# Shaping a nanobody against a glutathione S-transferase domain

The starting design is a nanobody that sits against helices and loops of a glutathione S-transferase C-terminal domain-containing protein from Alphaproteobacteria, using all three CDRs and part of its framework. All structures and effects on binding here are predictions from assessing computer-built interfaces, not measurements.

Target: KYRRQDWYPTEAPEEAAVVQWLMVAESEIARGPNDARLHDKFGYQIDVAGARAKAGRILEVLEQHLSTRDWLEVGRPTIADIACFPYVALSHEGGVSLEPYRAVRGWVDRIKALPDFTPMPAI

Starting design: QVQLQESGGGLVQPGGSLRLSCAASGRTDNILIVSWFRQAPGKEREFVAVALAPKGSAFYADSVQGRFTVSRDDAKNTVYLQMNSLKPEDTAVYYCAIRVLLSMPNLRKYWGQGTQVTVSS

The predicted pose of the binder on its target:
């Protein structure tokens, strides 16, 4: 079904880079677009202006990084892409449009085109 | 479907050590990411550490780098956070979290209940 070897890095420098993106997923993406979405869609008490500002900052970082890359690291899809993908792809539900971020949109489309991709609501 | 229970918190003096445990039960196959967070009174929950599961490198927040270490015991389905050289600033409720791949790209996140760590003279 899904195989861990296909999604995991194989070399130490690649592993370090992938794990740094896991940190991004658990921090900047969680505190930015995910928090904004929790506020707008689920009514959580969140500083939504702060969350949207954080979202803009991390989306700009992603845009620059992906402007020269198809995938976050390794030159292929890894767990880094999957960990970061859901809340970036759903950022519009927190009032943060991906319209300004062409490279991010391309990356979202590439993930949606993967053979095992399961469609999700609003994506 | 997955339950996480943190333990090992308590009161410790500055410079001391604690080891937090995060025991996972339920459907624990396909856990890909393990992470630790903390929340001090009046502050937002903050990232502490993240690691690939079942085995892999860990990455730490700057504020804990060199003092905290993630480890695991596969036989017990338990992840640990070893906290050394504790400072009053480390006082917080500590949470573990896991992400489980249900279907690509759905990584479901599960949170523990939290364990209090207090670093005080």
């Amino acid at each position: 079904k899904y195989r861990r070897q296909d999604w995991y890095p194989t070399e130490a420098p690649e592993e370090a880079a992938v794990v740094q993106w896991l940190m991004v997923a658990e921090s900047e993406i969680a505190r930015g677009p995910n928090d904004a979405r929790l506020h707008d869609k689920f009514g959580y008490q969140i500083d939504v202006a702060g969350a949207r500002a954080k979202a803009g900052r991390i989306l700009e970082v992603l845009e620059q990084h992906l402007s020269t890359r198809d995938w976050l690291e390794v030159g292929r899809p890894t767990i880094a892409d999957i960990a970061c993908f859901p809340y970036v792809a759903l950022s519009h539900e927190g009032g943060v449009s991906l319209e300004p971020y062409r490279a991010v949109r391309g990356w979202v489309d590439r993930i949606k085109a993967l053979p095992d991709f399961t469609p999700m609501p609003a994506i | 479907q997955v339950q996480l229970q943190e333990s090992g918190g308590g009161l410790v003096q500055p410079g001391g050590s604690l080891r937090l445990s995060c025991a996972a039960s339920g459907r624990t196959d396909n856990i890909l990411i393990v992470s630790w967070f903390r929340q001090a009174p009046g502050k937002e929950r903050e990232f502490v550490a993240v690691a690939l599961a079942p085995k892999g490198s860990a990455f730490y927040a700057d504020s804990v780098q060199g003092r905290f270490t993630v480890s695991r015991d596969d036989a017990k389905n338990t992840v640990y956070l070893q906290m050394n050289s504790l400072k009053p600033e480390d006082t917080a409720v500590y949470y573990c979290a896991i992400r489980v791949l249900l279907s690509m790209p759905n990584l479901r996140k599960y949170w523990g209940q939290g364990t209090q760590v207090t670093v005080s003279s």

Numbering runs sequentially along each chain, without an antibody scheme. In CDR1, Leu32 lies against target Arg4, Tyr8 and Ile79. CDR2 covers target Glu15, Val19, Leu22 and Met23. In CDR3, Met104 and Pro105 meet a hydrophobic patch around target Ile82 and Phe117, while Arg99 and Lys109 form salt bridges with target Glu26. This design is the first running best.

## Candidate 1: L102P + S103N

What do proline and asparagine do side by side in CDR3?

Result: Predicted binding is greatly reduced. Pro102 trades a glancing touch on target Tyr2 for packing on Ile82, and Asn103 finds no steady partner. Elsewhere, hydrogen bonds to target Arg31 and Glu15 are lost, perhaps because proline reshapes the loop and tilts the binder.

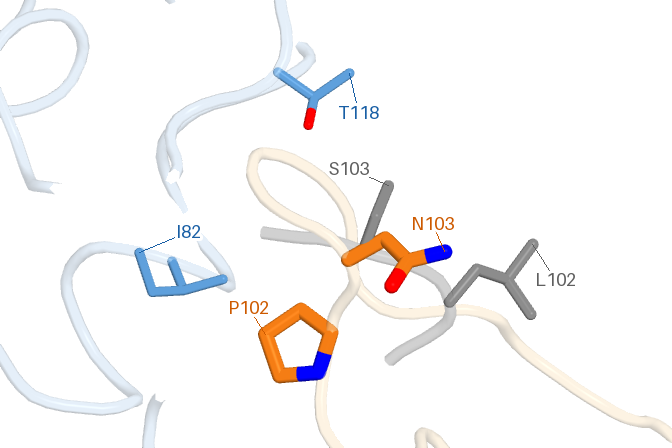
L102P + S103N near target Ile82 and Thr118, with old side chains gray, new ones orange and target residues blue. Only one of the repeated predictions is pictured each time, with dashes for its possible hydrogen bonds; some don't hold up in repeat predictions, and the text doesn't count them.

## Candidate 2: I31E + L101K

How does the binder fare with new charges in CDR1 and CDR3?

Result: It is expected to be a much weaker binder. Originally, Ile31 makes a backbone hydrogen bond with target Arg4, and Leu101 packs on target Tyr2. The candidate has no reliable pose, so a cost for burying charge is only a guess.

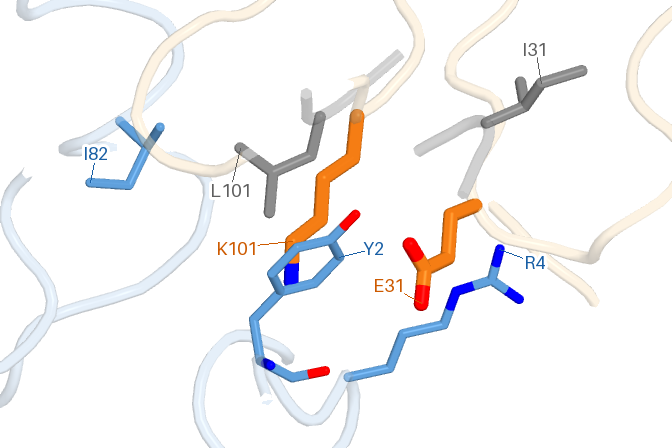
I31E + L101K, overlaid on the earlier pose, with target Tyr2, Arg4 and Ile82.

## Candidate 3: A53T + P105L

What follows from threonine in CDR2 and leucine in CDR3?

Result: The pair is expected to reduce affinity sharply. Ala53 makes a backbone hydrogen bond with target Tyr8, and Pro105 nestles against target Ile82, Phe85, Phe117 and Met120. Their replacements cannot be placed confidently; proline's compact ring may be needed to hold the loop.

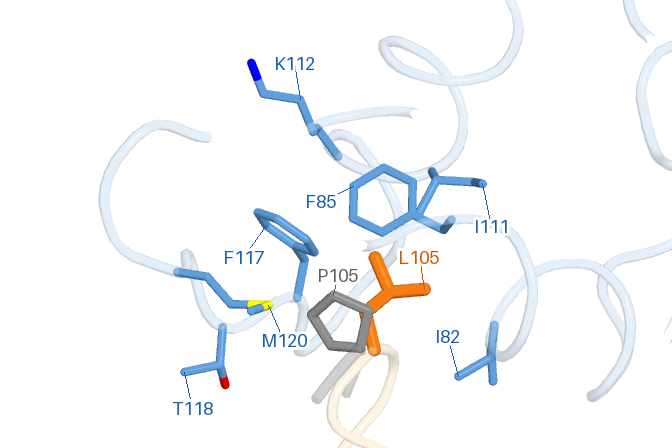
P105L among target Ile82, Phe85, Phe117 and Met120.

## Candidate 4: K55H + S57G

How does CDR2 respond to histidine and glycine?

Result: Predicted binding is reduced. His55 packs on target Tyr8 and Glu15, where lysine only grazes Tyr8. Gly57, however, loses serine's hydrogen bonds and packing with target Glu15, which may outweigh that gain.

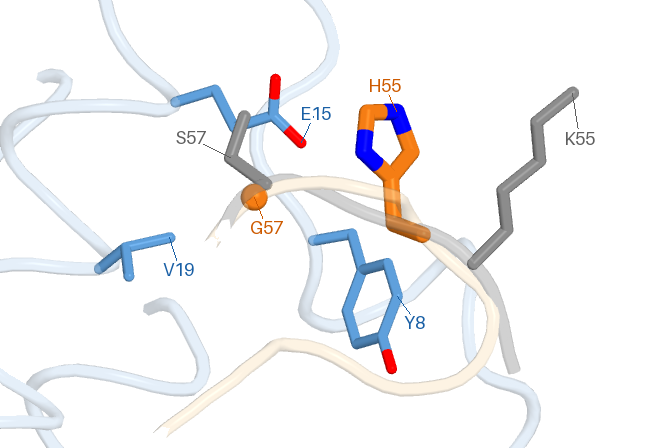
K55H + S57G beside target Tyr8, Glu15 and Val19.

## Candidate 5: L32F + M104L

What happens when one hydrophobic residue replaces another in both CDR1 and CDR3?

Result: These changes are expected to enhance affinity. Phe32 keeps leucine's contacts and extends to target Tyr2. Leu104 retains methionine's packing on target Trp7, Ile82, Leu114 and Phe117, leaves Asp116, and adds packing and a backbone hydrogen bond with Tyr2. Both plausibly fill this greasy surface better, though their shares cannot be separated. Both carry forward in the new running best.

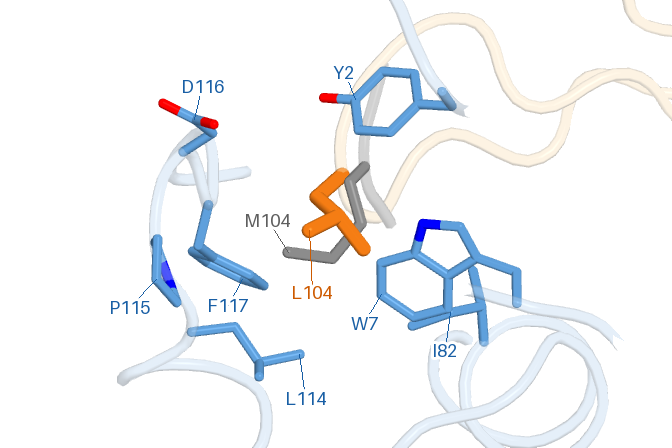
M104L among target Tyr2, Trp7, Ile82, Leu114 and Phe117.

## Candidate 6: S57A + L101R

What is the effect of alanine in CDR2 and arginine in CDR3?

Result: Predicted binding is greatly reduced, and no dependable pose emerges. Alanine lacks the hydroxyl that Ser57 offers target Glu15, while arginine puts charge where Leu101 packs on target Tyr2. As with lysine, a charge at 101 may be poorly accommodated.

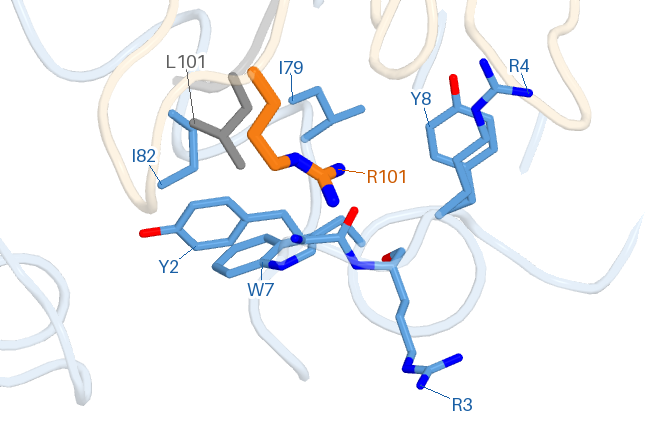
L101R, overlaid on the earlier pose, near target Tyr2, Trp7, Ile79 and Ile82.

## Candidate 7: A53W + K55R + L101F

How do tryptophan and arginine in CDR2 combine with phenylalanine in CDR3?

Result: This is expected to be a stronger binder. Leu101 packs only on target Tyr2, whereas Phe101 also reaches Trp7, Ile79 and Ile82. Trp53 keeps the backbone hydrogen bond with target Tyr8 and adds another with Arg4; Arg55, replacing a marginal lysine, has no steady contact. An aromatic ring filling hydrophobic space at 101 is a plausible explanation, but is not tested alone. All three changes join the running best.

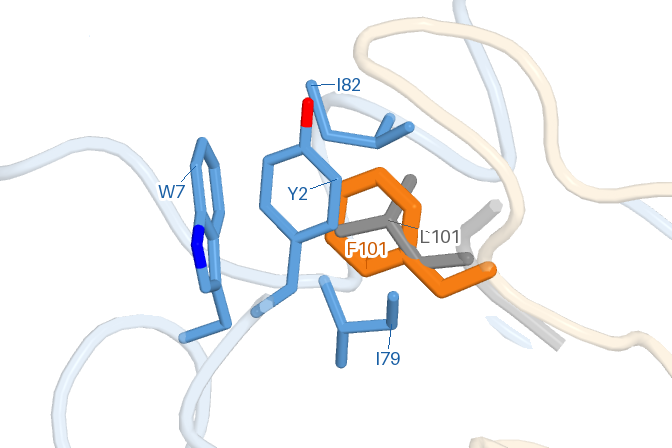
L101F with target Tyr2, Trp7, Ile79 and Ile82.

## Candidate 8: S103V + P105L

What do two branched side chains do in CDR3?

Result: They are expected to reduce affinity greatly, and the pose becomes uncertain. Ser103 only skims target Tyr2 and Thr118, but Pro105 packs on target Phe85, Phe117 and Met120. P105L is shared with candidate 3, making it the likelier cause.

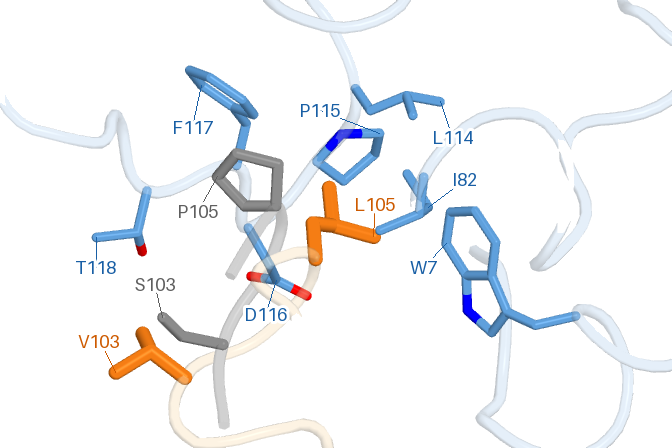
S103V + P105L near target Trp7, Ile82, Phe117 and Thr118.

## Candidate 9: P54R + F59L

How does CDR2 fare with arginine for proline and leucine for phenylalanine?

Result: Predicted binding is improved. Leu59 keeps the packing on target Gln20 and Met23 and adds Val19, perhaps fitting the helix more closely. Arg54 packs on target Arg4, which proline only brushes, although this brings like charges together. Ser57 also loses its hydrogen bonds to target Glu15, so the contacts explain the gain only partly. Both changes enter the running best.

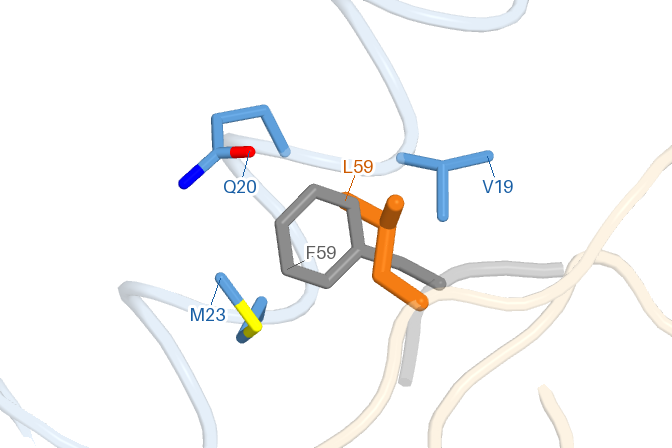
F59L against target Val19, Gln20 and Met23.

## Candidate 10: I33A + L104Y

What comes of a smaller residue in CDR1 and a larger one in CDR3?

Result: The candidate is expected to be a far weaker binder. Ala33 loses isoleucine's packing on target Leu22 and Ile79. Tyr104 keeps target Trp7 and gains Asp116, but gives up Tyr2, Ile82, Leu114 and Phe117. Alanine seems too short, and tyrosine too bulky.

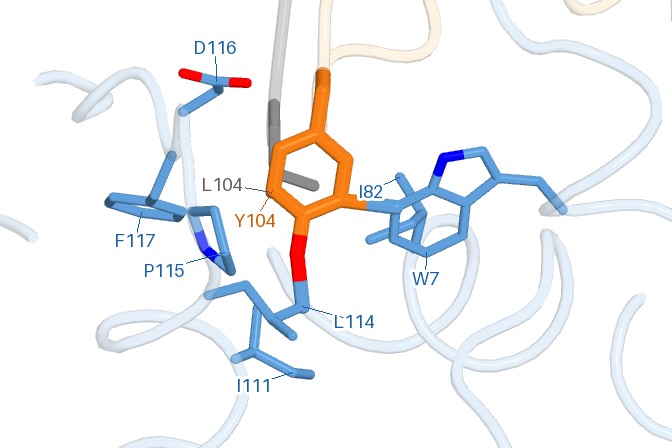
L104Y near target Trp7, Ile82, Leu114, Asp116 and Phe117.

## Candidate 11: S35G + L52V + R99G

What happens when a side chain shrinks in each CDR?

Result: Predicted binding is greatly reduced, with no trustworthy pose. In the running best, Ser35 lightly touches target Glu26, Arg99 forms a salt bridge with it, and Leu52 packs on target Tyr8, Pro9, Glu15, Val19 and Leu22. Losing charge pairing and hydrophobic reach could both matter.

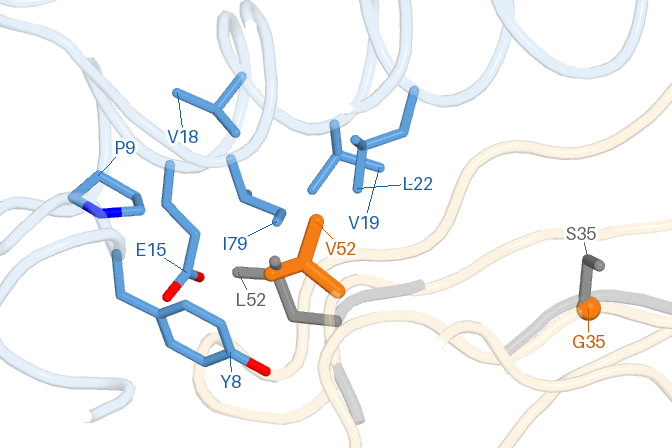
S35G + L52V, overlaid on the earlier pose, with target Tyr8, Pro9, Val19 and Leu22.

## Candidate 12: F32L + L52Q + L104P

How does leucine in CDR1 work with glutamine in CDR2 and proline in CDR3?

Result: The set is expected to reduce affinity steeply. The binder shifts, and Leu32 loses phenylalanine's contacts with target Tyr2, Arg3, Arg4 and Trp7. Gln52 packs only on target Val19, and Pro104 only on target Trp7. Proline lacks an amide hydrogen, which may explain the lost backbone pairing with target Thr118.

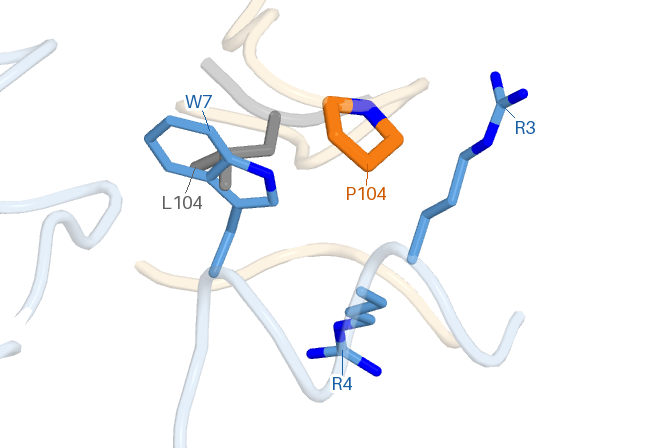
L104P with target Arg3, Arg4 and Trp7, the earlier binder overlaid on the new pose.

## Candidate 13: I33V + R55T + S103K

What do valine in CDR1, threonine in CDR2 and lysine in CDR3 do together?

Result: A much weaker binder is expected. Val33 keeps target Leu22 but no longer reaches Ile79. In the running best, Arg55 now forms a salt bridge with target Glu15 and a hydrogen bond to the Pro9 backbone; Thr55 offers only a hydrogen bond and packing with Glu15. Lys103 gains packing on target Thr118, apparently too little to compensate.

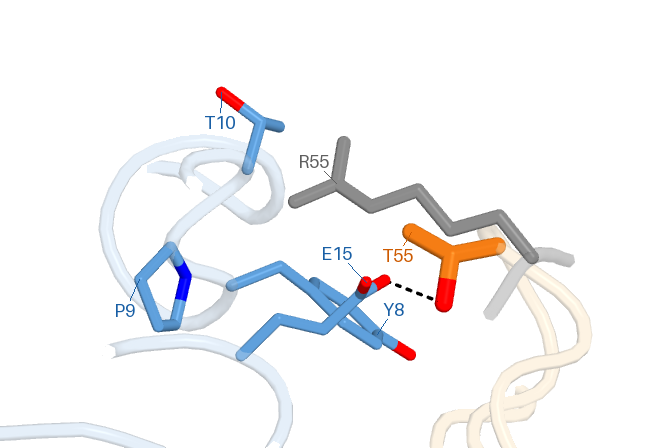
R55T beside target Tyr8, Pro9, Thr10 and Glu15.

## Candidate 14: W53A + L104F

What results from removing a ring in CDR2 and adding one in CDR3?

Result: Predicted binding is reduced by a wide margin, and the placement is unreliable. Trp53 makes a backbone hydrogen bond with target Tyr8, as alanine does in earlier designs. Suspicion therefore leans toward Phe104, which may crowd the space leucine fills between target Trp7, Ile82 and Phe117.

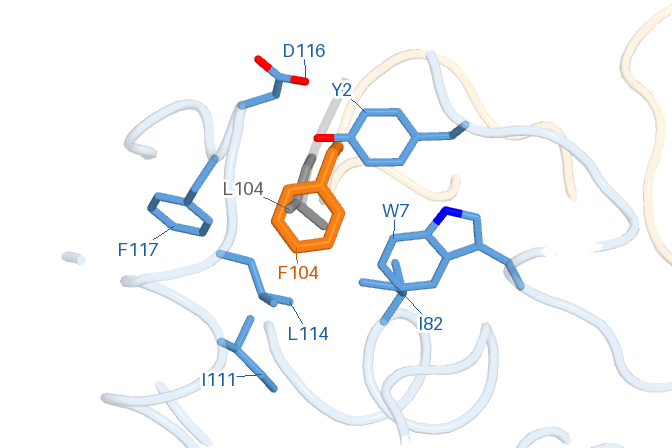
L104F among target Trp7, Ile82, Leu114 and Phe117.

## Candidate 15: F32Y + I33S

How does CDR1 respond to two hydroxyl-bearing residues?

Result: They are expected to reduce affinity greatly. Tyr32 keeps only its packing on target Tyr8 and Ile79, losing the Tyr8 hydrogen bond. Ser33 leaves target Ile79 and just grazes Leu22. Like alanine and valine, serine seems too short to span them, and added polarity may suit this surface poorly.

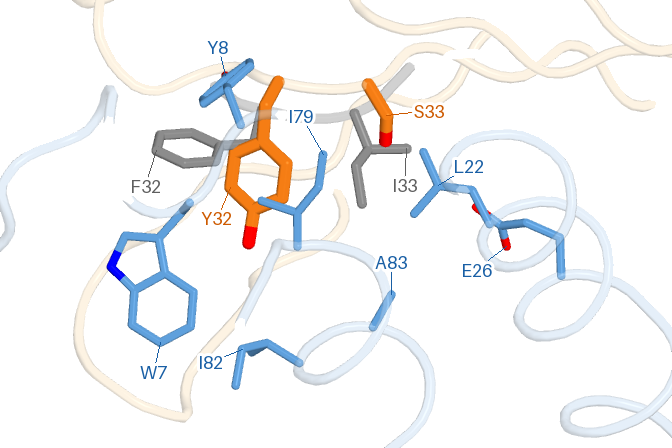
F32Y + I33S near target Trp7, Tyr8, Leu22 and Ile79.

## Candidate 16: G56N + R99S + S103G

What is the effect of asparagine in CDR2 with serine and glycine in CDR3?

Result: Predicted binding is reduced. Binder positions 56 and 103 make little contact before or after. Ser99 loses arginine's salt bridge with target Glu26, the most plausible cause and one consistent with candidate 11.

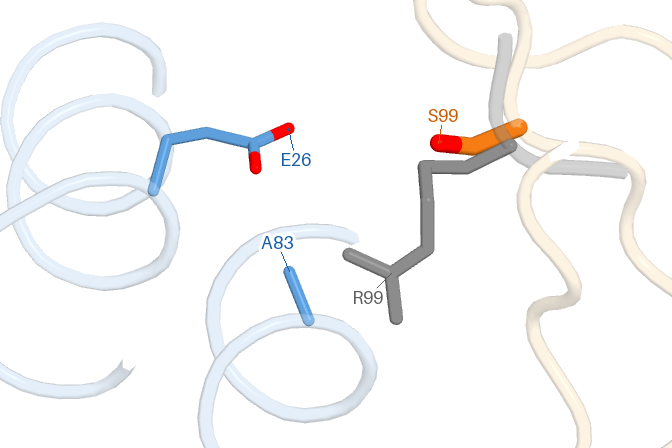
R99S with target Glu26 and Ala83.

## Candidate 17: I31F + V50S

How do phenylalanine in CDR1 and serine in CDR2 fare?

Result: This is expected to be a far weaker binder. Phe31 loses the backbone hydrogen bond with target Arg4 and only brushes Tyr8. Ser50 gives up valine's packing on target Leu22 and Met23, probably being too small and polar for that helix face.

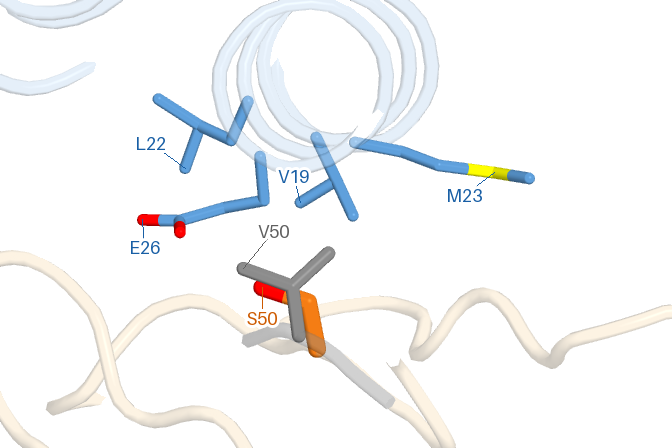
V50S near target Val19, Leu22, Met23 and Glu26.

## The final design

The best design overall is candidate 9, carrying L32F + A53W + P54R + K55R + F59L + L101F + M104L. Its interface is modelled with confidence, and its predicted binding is greatly improved over the start.

Final design: QVQLQESGGGLVQPGGSLRLSCAASGRTDNIFIVSWFRQAPGKEREFVAVALWRRGSALYADSVQGRFTVSRDDAKNTVYLQMNSLKPEDTAVYYCAIRVFLSLPNLRKYWGQGTQVTVSS

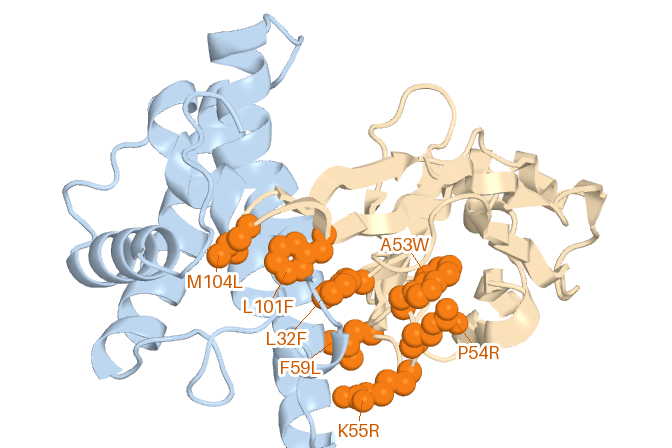
The final complex, with the target pale blue, the binder pale orange and side chains that differ from the start as orange spheres.

## What this target wants from a binder

The predictions favor closely fitted hydrophobic side chains, though the changes come in groups and single-position preferences remain inferences. Phenylalanines at binder positions 32 and 101 cover the region around target Tyr2 and Trp7. Leu104 and Pro105 fit the patch around target Phe117, with position 104 pairing its backbone with target Thr118, and Leu107 packs nearby on target Ile79, Ile82 and Ala83. Binder Ile33, Val50, Leu52 and Leu59 supply aliphatic packing along the helix bearing target Val19, Leu22 and Met23.

Positive charge appears useful opposite acidic residues: binder Arg99 and Lys109 at target Glu26, and binder Arg55 at target Glu15. Backbone hydrogen bonds from binder positions 31, 32 and 53 secure target Arg4 and Tyr8.

The predictions argue against charge at binder position 101, aromatic rings or proline at 104, leucine at 105, tyrosine at 32, glutamate or phenylalanine at 31, smaller or polar residues at 33, 50 and 52, and giving up Arg99.